The target was a NADAR family protein from a Lachnospiraceae bacterium, or possibly one domain of it, with this sequence: MEKIDSFTGEYEFLSNFTYSPITRYGISVPTAEHAFQMLKATNFNDMQYIAQAHTPGLAKSRGRAVNMRGDWEQVKYEVMYAVQVDKYQQNPQLLKKLLATGDAELEEGNWWHDNIWGNCKCDRCKNIEGRNMLGEILMRVRSELSGNDNPQTTKSAN

Its binding site was formed mostly by loops and helices, and the starting binder was a 78-residue minibinder: QNELSKEQIEETLKHQKLRRMAIKFFPKLRKKLNKKRREELKEAFAENLEEIEEMPFEEALERFKKFQAKQEELAKNQ

A model of the two together, with the target as the first chain:
């Protein structure tokens, strides 16, 4: 099967840093990174502080600075999954692009040492196989949002 | 109101464009470098990318231009 291992060019829309407006808890943010980071917060003021960042990089930095929820490491996968569902359900043009990737393997290749959400290709990380949790979530969301009216449209389901 | 501002949208789109420029720069320069300089470029790029992504666009663009010029100068002097 095909493999998409870089979220650039025509696949840039798969990146958490790309413009993809999301509304959750009545707060609208411009990227999935903002949405993910604000869900670390334990109160509405901190959520707004993160959501108001002018860049997704700043949202990430602010997410590191707030008092985060105590169960974060246990829930972060499911939070990212929920954010990706929001992104593609609220942006039909992006969902169309996601579904167009068919059954290709999706891997977030990167150069900034992220081996949890992606797979870093730099020389320092060459002996680490990244977990690619974002890619796994995207493939899960792609499958689940394909043919949403009826579970029988997913051929791999028992 | 908790709606997206025009400024936040514009800043996000401008940073996307800058990110595309940065991604294209690295492979082009890398081809001109010896092995030692390639490793130095990878480290310098990773260090600067995180800082650039946090900045407002105008500051990020100036920082990227300075980074780009410095790396091109180092390539000429290898």
């Amino acid at each position: 099967m095909e493999k998409i291992d870089s979220f650039t060019g025509e696949y840039e829309f798969l990146s958490n840093f790309t413009y993809s407006p999301i509304t959750r808890y009545g707060i609208s943010v411009p990227t999935a990174e903002h949405a993910f980071q604000m869900l670390k917060a334990t109160n509405f003021n901190d959520m707004q502080y993160i959501a108001q960042a002018h860049t997704p990089g700043l949202a990430k930095s602010r997410g590191r600075a707030v008092n985060m929820r105590g169960d974060w490491e246990q829930v972060k996968y499911e939070v990212m999954y929920a954010v990706q569902v929001d992104k593609y359900q609220q942006n039909p043009q992006l969902l169309k692009k996601l579904l167009a990737t068919g059954d290709a393997e999706l891997e977030e290749g990167n150069w900034w040492h992220d081996n949890i959400w992606g797979n870093c290709k730099c020389d320092r990380c060459k002996n680490i196989e990244g977990r690619n949790m974002l890619g796994e979530i995207l493939m899960r969301v792609r499958s689940e949002l394909s043919g949403n009216d009826n579970p029988q449209t997913t051929k791999s389901a028992n | 109101q908790n709606e997206l501002s025009k400024e936040q949208i514009e800043e996000t789109l401008k940073h996307q464009k800058l990110r595309r420029m940065a991604i294209k720069f690295f492979p082009k320069l890398r081809k001109k470098l010896n092995k030692k300089r390639r490793e130095e470029l990878k480290e310098a790029f990773a260090e600067n990318l995180e800082e650039i992504e946090e900045m407002p666009f105008e500051e990020a663009l100036e920082r990227f231009k300075k980074f780009q010029a410095k790396q091109e100068e180092l390539a000429k002097n290898q």

The binder's first helix and the loop before it lay against target Y19, S28, P30 and H54, while its second helix met target F17, G57 and W111. All complexes were modeled, so structures and binding outcomes alike are predictions, not measurements. Each design made one edit to the template, the best design so far, and replaced it only by improving on it.

The binder with K66E was predicted to bind as avidly as the template. Neither lysine nor glutamate at this third-helix position made a lasting contact with the target, which probably explains why the charge reversal was tolerated.

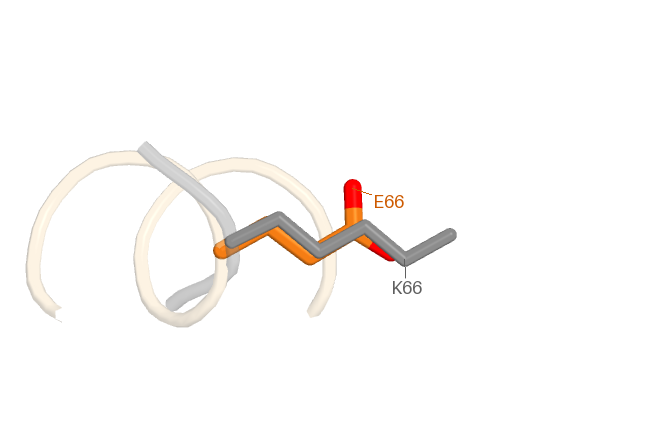
K66E, with no target residue near enough to draw; close-ups show the old side chain in gray, the new one in orange and target residues in blue. Only one of the repeated predictions is pictured each time, with dashes for its possible hydrogen bonds; the description keeps to bonds found in a majority of the models.

With E54W, predicted binding was greatly diminished. The second-helix glutamate had rested against target G57 and S61 and formed a salt bridge with target R64. Tryptophan kept the packing but not the bridge, suggesting that a bulky neutral ring was a poor substitute for the acid.

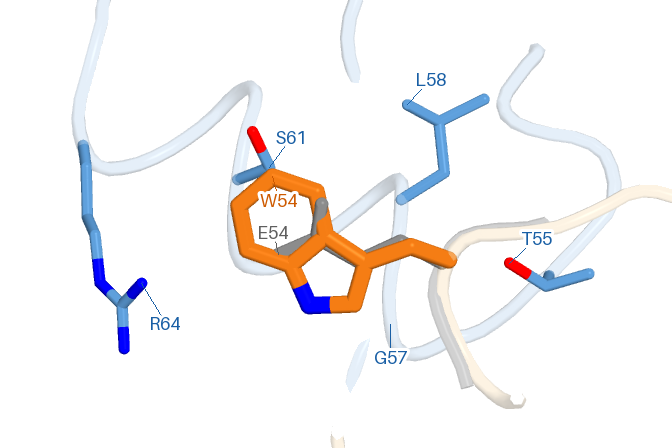
E54W beside target G57, L58, S61 and R64.

The E3R variant bound about equally well in the model. Both side chains in this binder loop only grazed target S28, so their charge seemed to matter little.

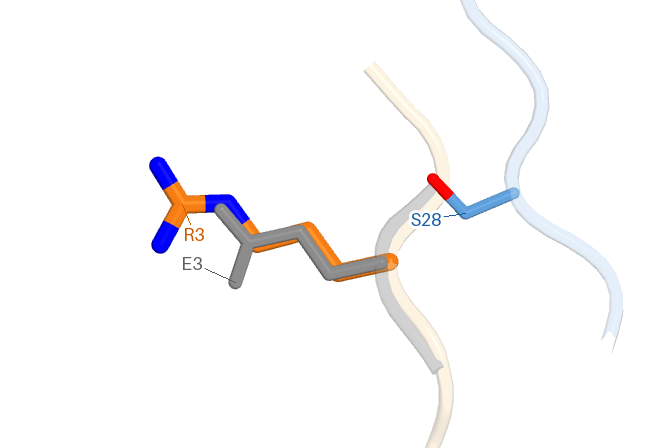
E3R beside target S28.

The binder with R19K was expected to bind less avidly than the template. The first-helix arginine had brushed target F17 and W112, whereas lysine held no consistent contact. Arginine's flat, charged guanidinium group may suit these aromatic rings better than an amine does.

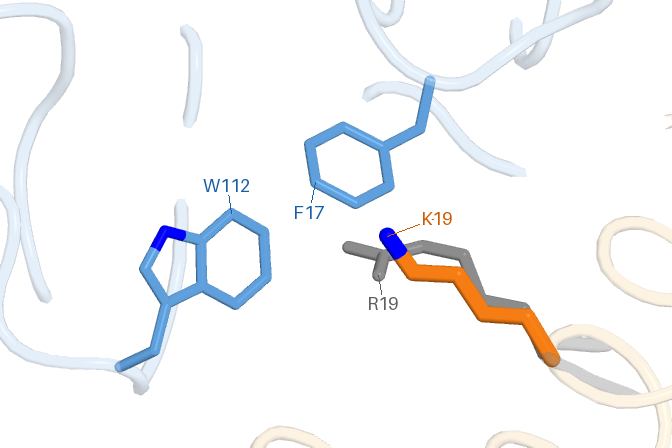
R19K with target F17 and W112.

L4Y sharply diminished predicted binding. Leucine in the binder's opening loop had nestled against target S28, V29 and P30, and with tyrosine the binder could not be placed reliably. The larger, polar-tipped ring may not have fitted this patch.

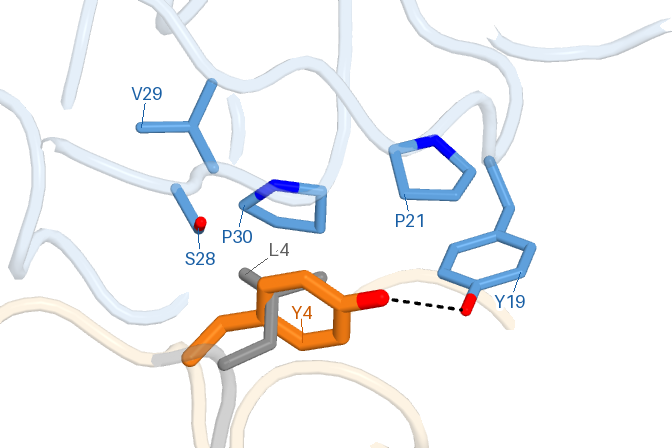
L4Y among target Y19, P21, S28, V29 and P30.

The E53R variant bound worse in the model. Arginine still lay against target F17, but this second-helix position lost its backbone hydrogen bond to target T55. Contacts also shifted elsewhere, with binder H15 leaving target T55 and binder A46 meeting target W111. The longer, positive side chain may have disturbed how the helices sat.

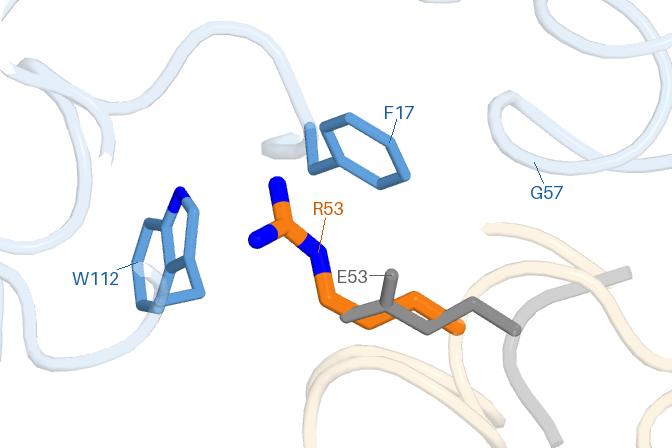
E53R with target F17, G57 and W112.

The binder with R19M was predicted to bind far less avidly than the template. Arginine had lightly contacted target F17 and W112, but the methionine variant gave no dependable bound arrangement to compare. Together with R19K, this suggested that both the charge and the shape of arginine mattered.

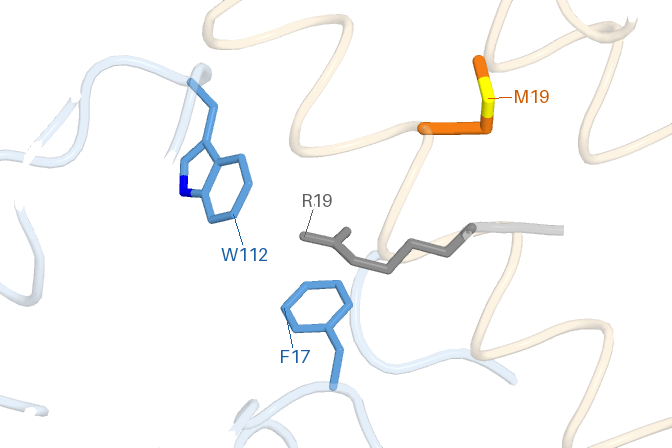
R19M overlaid on the earlier design's pose, with target F17 and W112.

With Q8N, computed binding fell steeply. The first-helix glutamine had packed against target P30 and hydrogen-bonded to the backbone of target A51 and A53. Asparagine, one methylene shorter, apparently could not reach them and only skimmed target H54. Binder N2 also lost its contacts with target I27 and Q48.

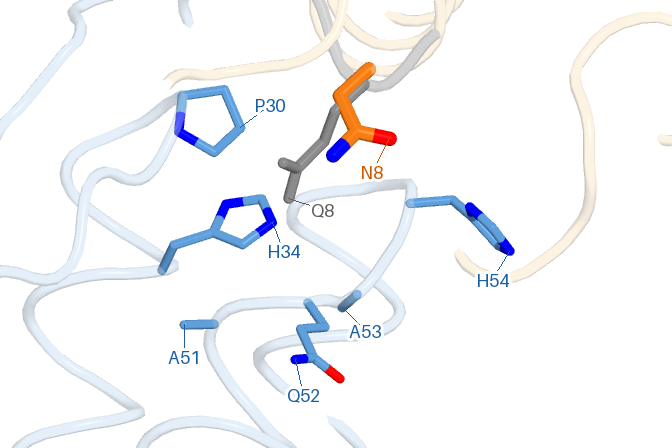
Q8N near target P30, A51, A53 and H54.

The Q16N variant was predicted to bind about equally well. Like glutamine, asparagine lay against target T18 and hydrogen-bonded to the backbone of target Y19, and it added a bond to the backbone of target F17. This part of the first helix seemed close enough to the target for a shorter amide to serve.

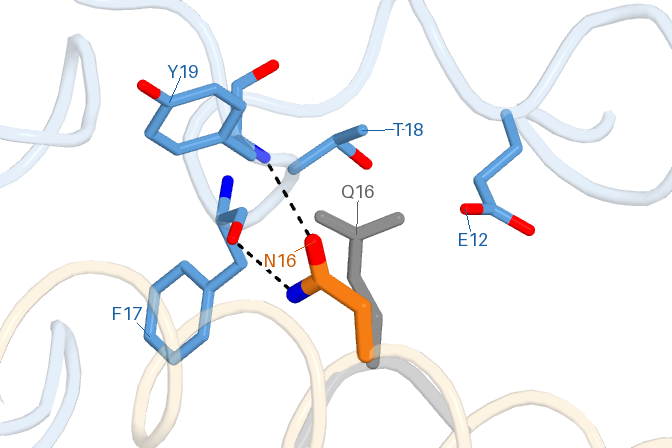
Q16N with target E12, F17, T18 and Y19.

The binder with R20H was expected to bind less avidly than the template. The first-helix arginine had lain against target E12 in a salt bridge, while histidine made only glancing contact with target G9 and E12. Being shorter and mostly uncharged, it was probably a poor partner for the carboxylate.

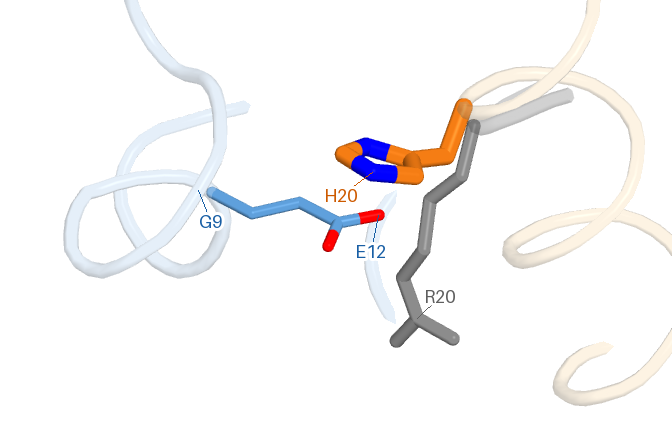
R20H beside target G9 and E12.

T12V enhanced predicted binding and was carried into the template. Threonine and valine both sat against target Y19 and P30 from the first helix. Valine has nearly the same shape but bears a methyl in place of the hydroxyl, so the gain plausibly came from a better hydrophobic match to those rings.

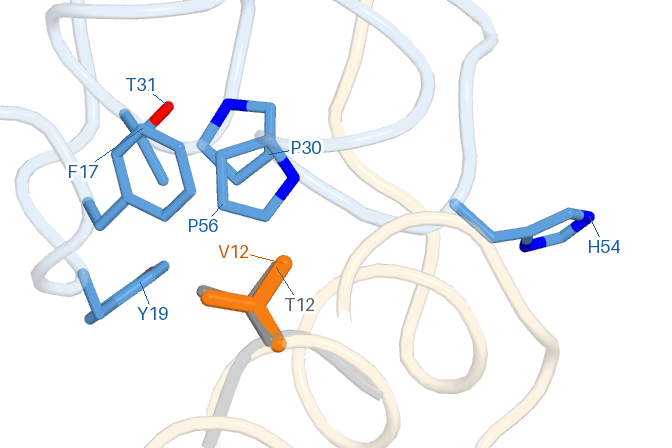
T12V among target F17, Y19, P30 and H54.

The E43D variant bound about as well as the new template in the model. In that template, the second-helix glutamate formed a salt bridge with target R124. Aspartate made no persistent contact, suggesting that the bridge was dispensable.

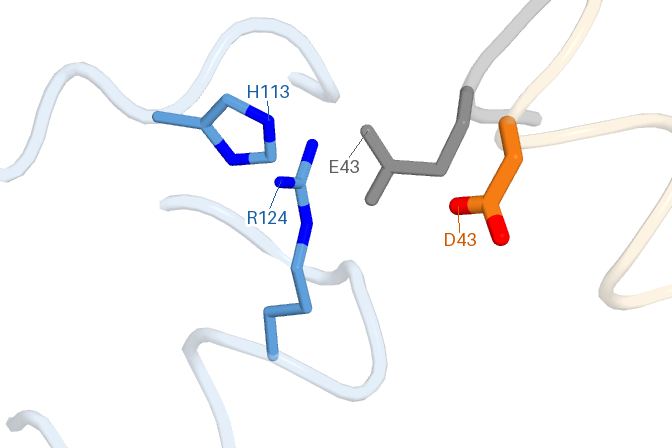
E43D with target H113 and R124.

The binder with E43G was predicted to bind less avidly than the template. Glycine also lost the bridge to target R124, but aspartate had done so without penalty. Likelier causes were glycine's tendency to destabilize helices or the complete removal of the negative charge.

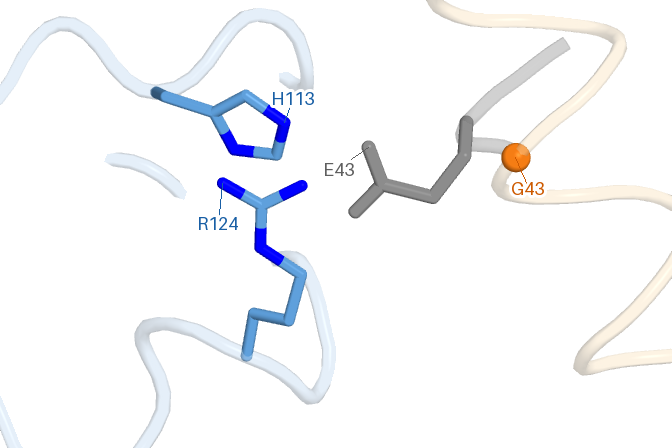
E43G with target H113 and R124.

With E53D, predicted binding was preserved. Aspartate retained both the packing against target F17 and the backbone hydrogen bond to target T55. Set beside E53R, this suggested that an acid of either length suited the position.

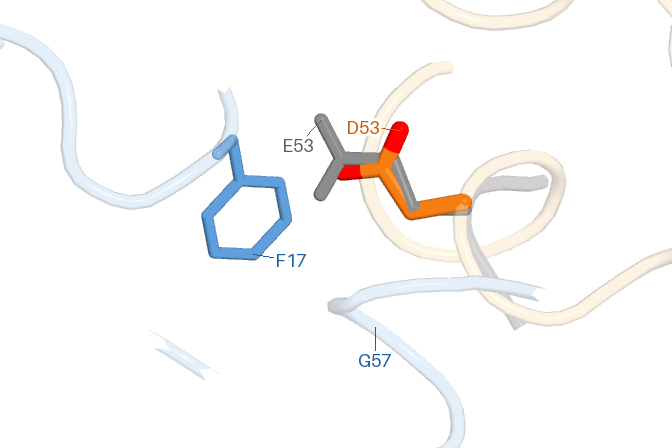
E53D beside target F17 and G57.

The E50L variant was computed to bind about equally well. The second-helix glutamate only brushed target R64 in this template, and leucine settled against target W112 instead. Binder E54 meanwhile lost its packing with target S61, which may have offset the new hydrophobic contact.

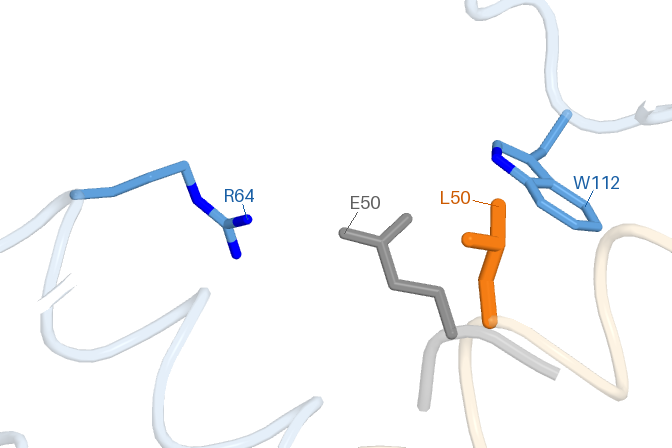
E50L with target R64 and W112.

The binder with K42Q was expected to bind more avidly and became the template. Glutamine, in the second helix, kept lysine's contact with target W111 and also reached target C122. Binder R30 gained a salt bridge with target D123, binder E39 stopped pressing on that like-charged residue, and binder L49 met target W112. These changes may have outweighed a lost backbone hydrogen bond between binder N2 and target S28.

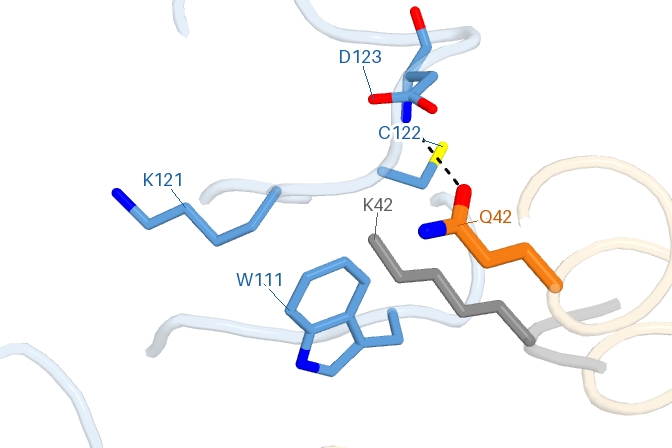
K42Q among target W111, K121, C122 and D123.

R20K left predicted binding about unchanged. Lysine gave up arginine's packing against target E12 but kept the salt bridge. Given the result with histidine, a positive charge able to reach that glutamate appeared to be the main requirement.

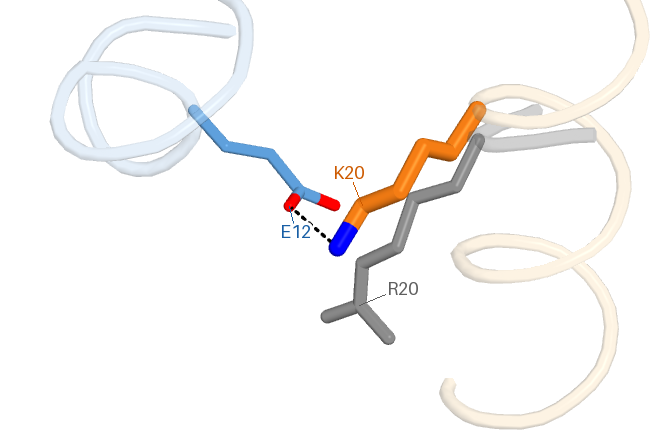
R20K beside target E12.

The E50Y variant bound better in the model, and the edit was kept. Glutamate had formed a salt bridge with target R64 in the current template, yet tyrosine had no stable target contact, so its own contacts did not explain the gain. The effect may have been indirect: binder F45 met target W111, and binder E53 gained packing with target G57 and a salt bridge with target K60, although binder E54 lost its bridge to target R64.

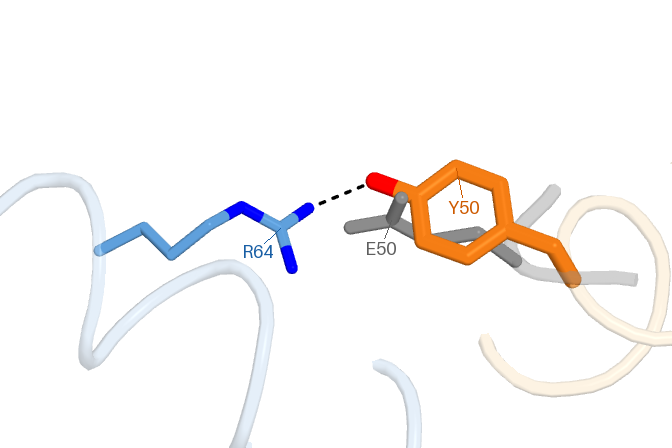
E50Y beside target R64.

The binder with P56D was predicted to bind less avidly than the template. This binder loop proline had no regular target contact, and aspartate only grazed target H54. Binder E53 lost its contacts with target G57 and K60, while binder E54 regained its bridge to target R64. Proline's rigidity may have helped position the end of the second helix.

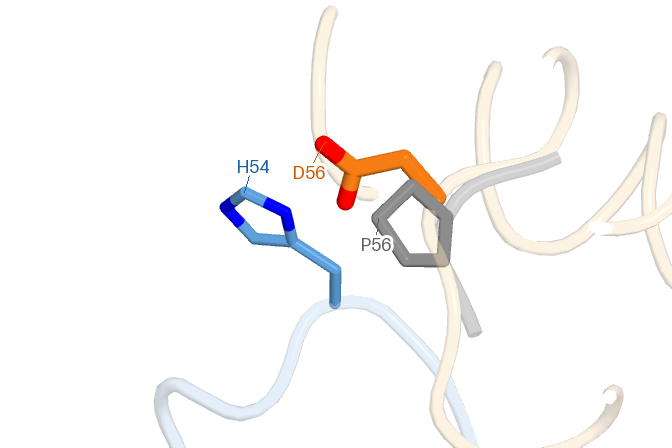
P56D beside target H54.

The best design was T12V+K42Q+E50Y, which had a confidently modeled interface and was predicted to bind far better than the starting binder: QNELSKEQIEEVLKHQKLRRMAIKFFPKLRKKLNKKRREELQEAFAENLYEIEEMPFEEALERFKKFQAKQEELAKNQ

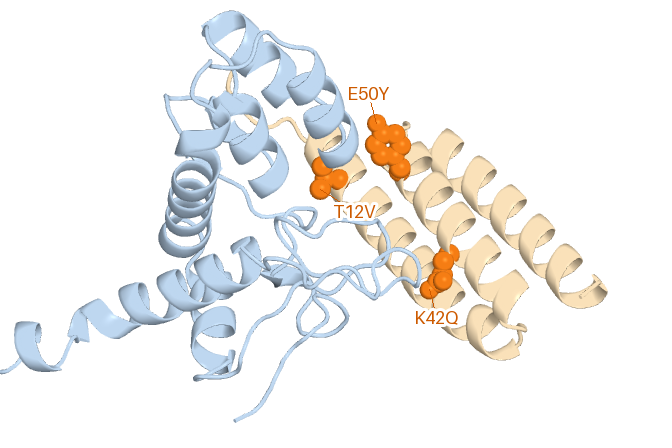
The final complex, with the target in pale blue, the binder in pale orange and the side chains of T12V+K42Q+E50Y as orange spheres.

Overall, the predictions favored aliphatic side chains against target Y19 and P30, with leucine at binder position 4 and valine at 12. Around this patch they favored amides that reached the target backbone: glutamine at binder position 8, and either glutamine or asparagine at 16. Binder position 19 did best with arginine near target F17, while position 20 accepted arginine or lysine opposite target E12.

On the binder's second helix, the predictions favored glutamine at 42 against target W111 and C122, an acid at 43 and 53, glutamate at 54, and tyrosine at 50, although the tyrosine's role remained unclear. They argued against tyrosine at binder position 4, tryptophan at 54, a shorter amide at 8, lysine or methionine at 19, histidine at 20 and arginine at 53. Glycine at 43 and aspartate in place of the proline at 56 were also disfavored, suggesting that residues which hold the binder's shape mattered alongside those that touch the target.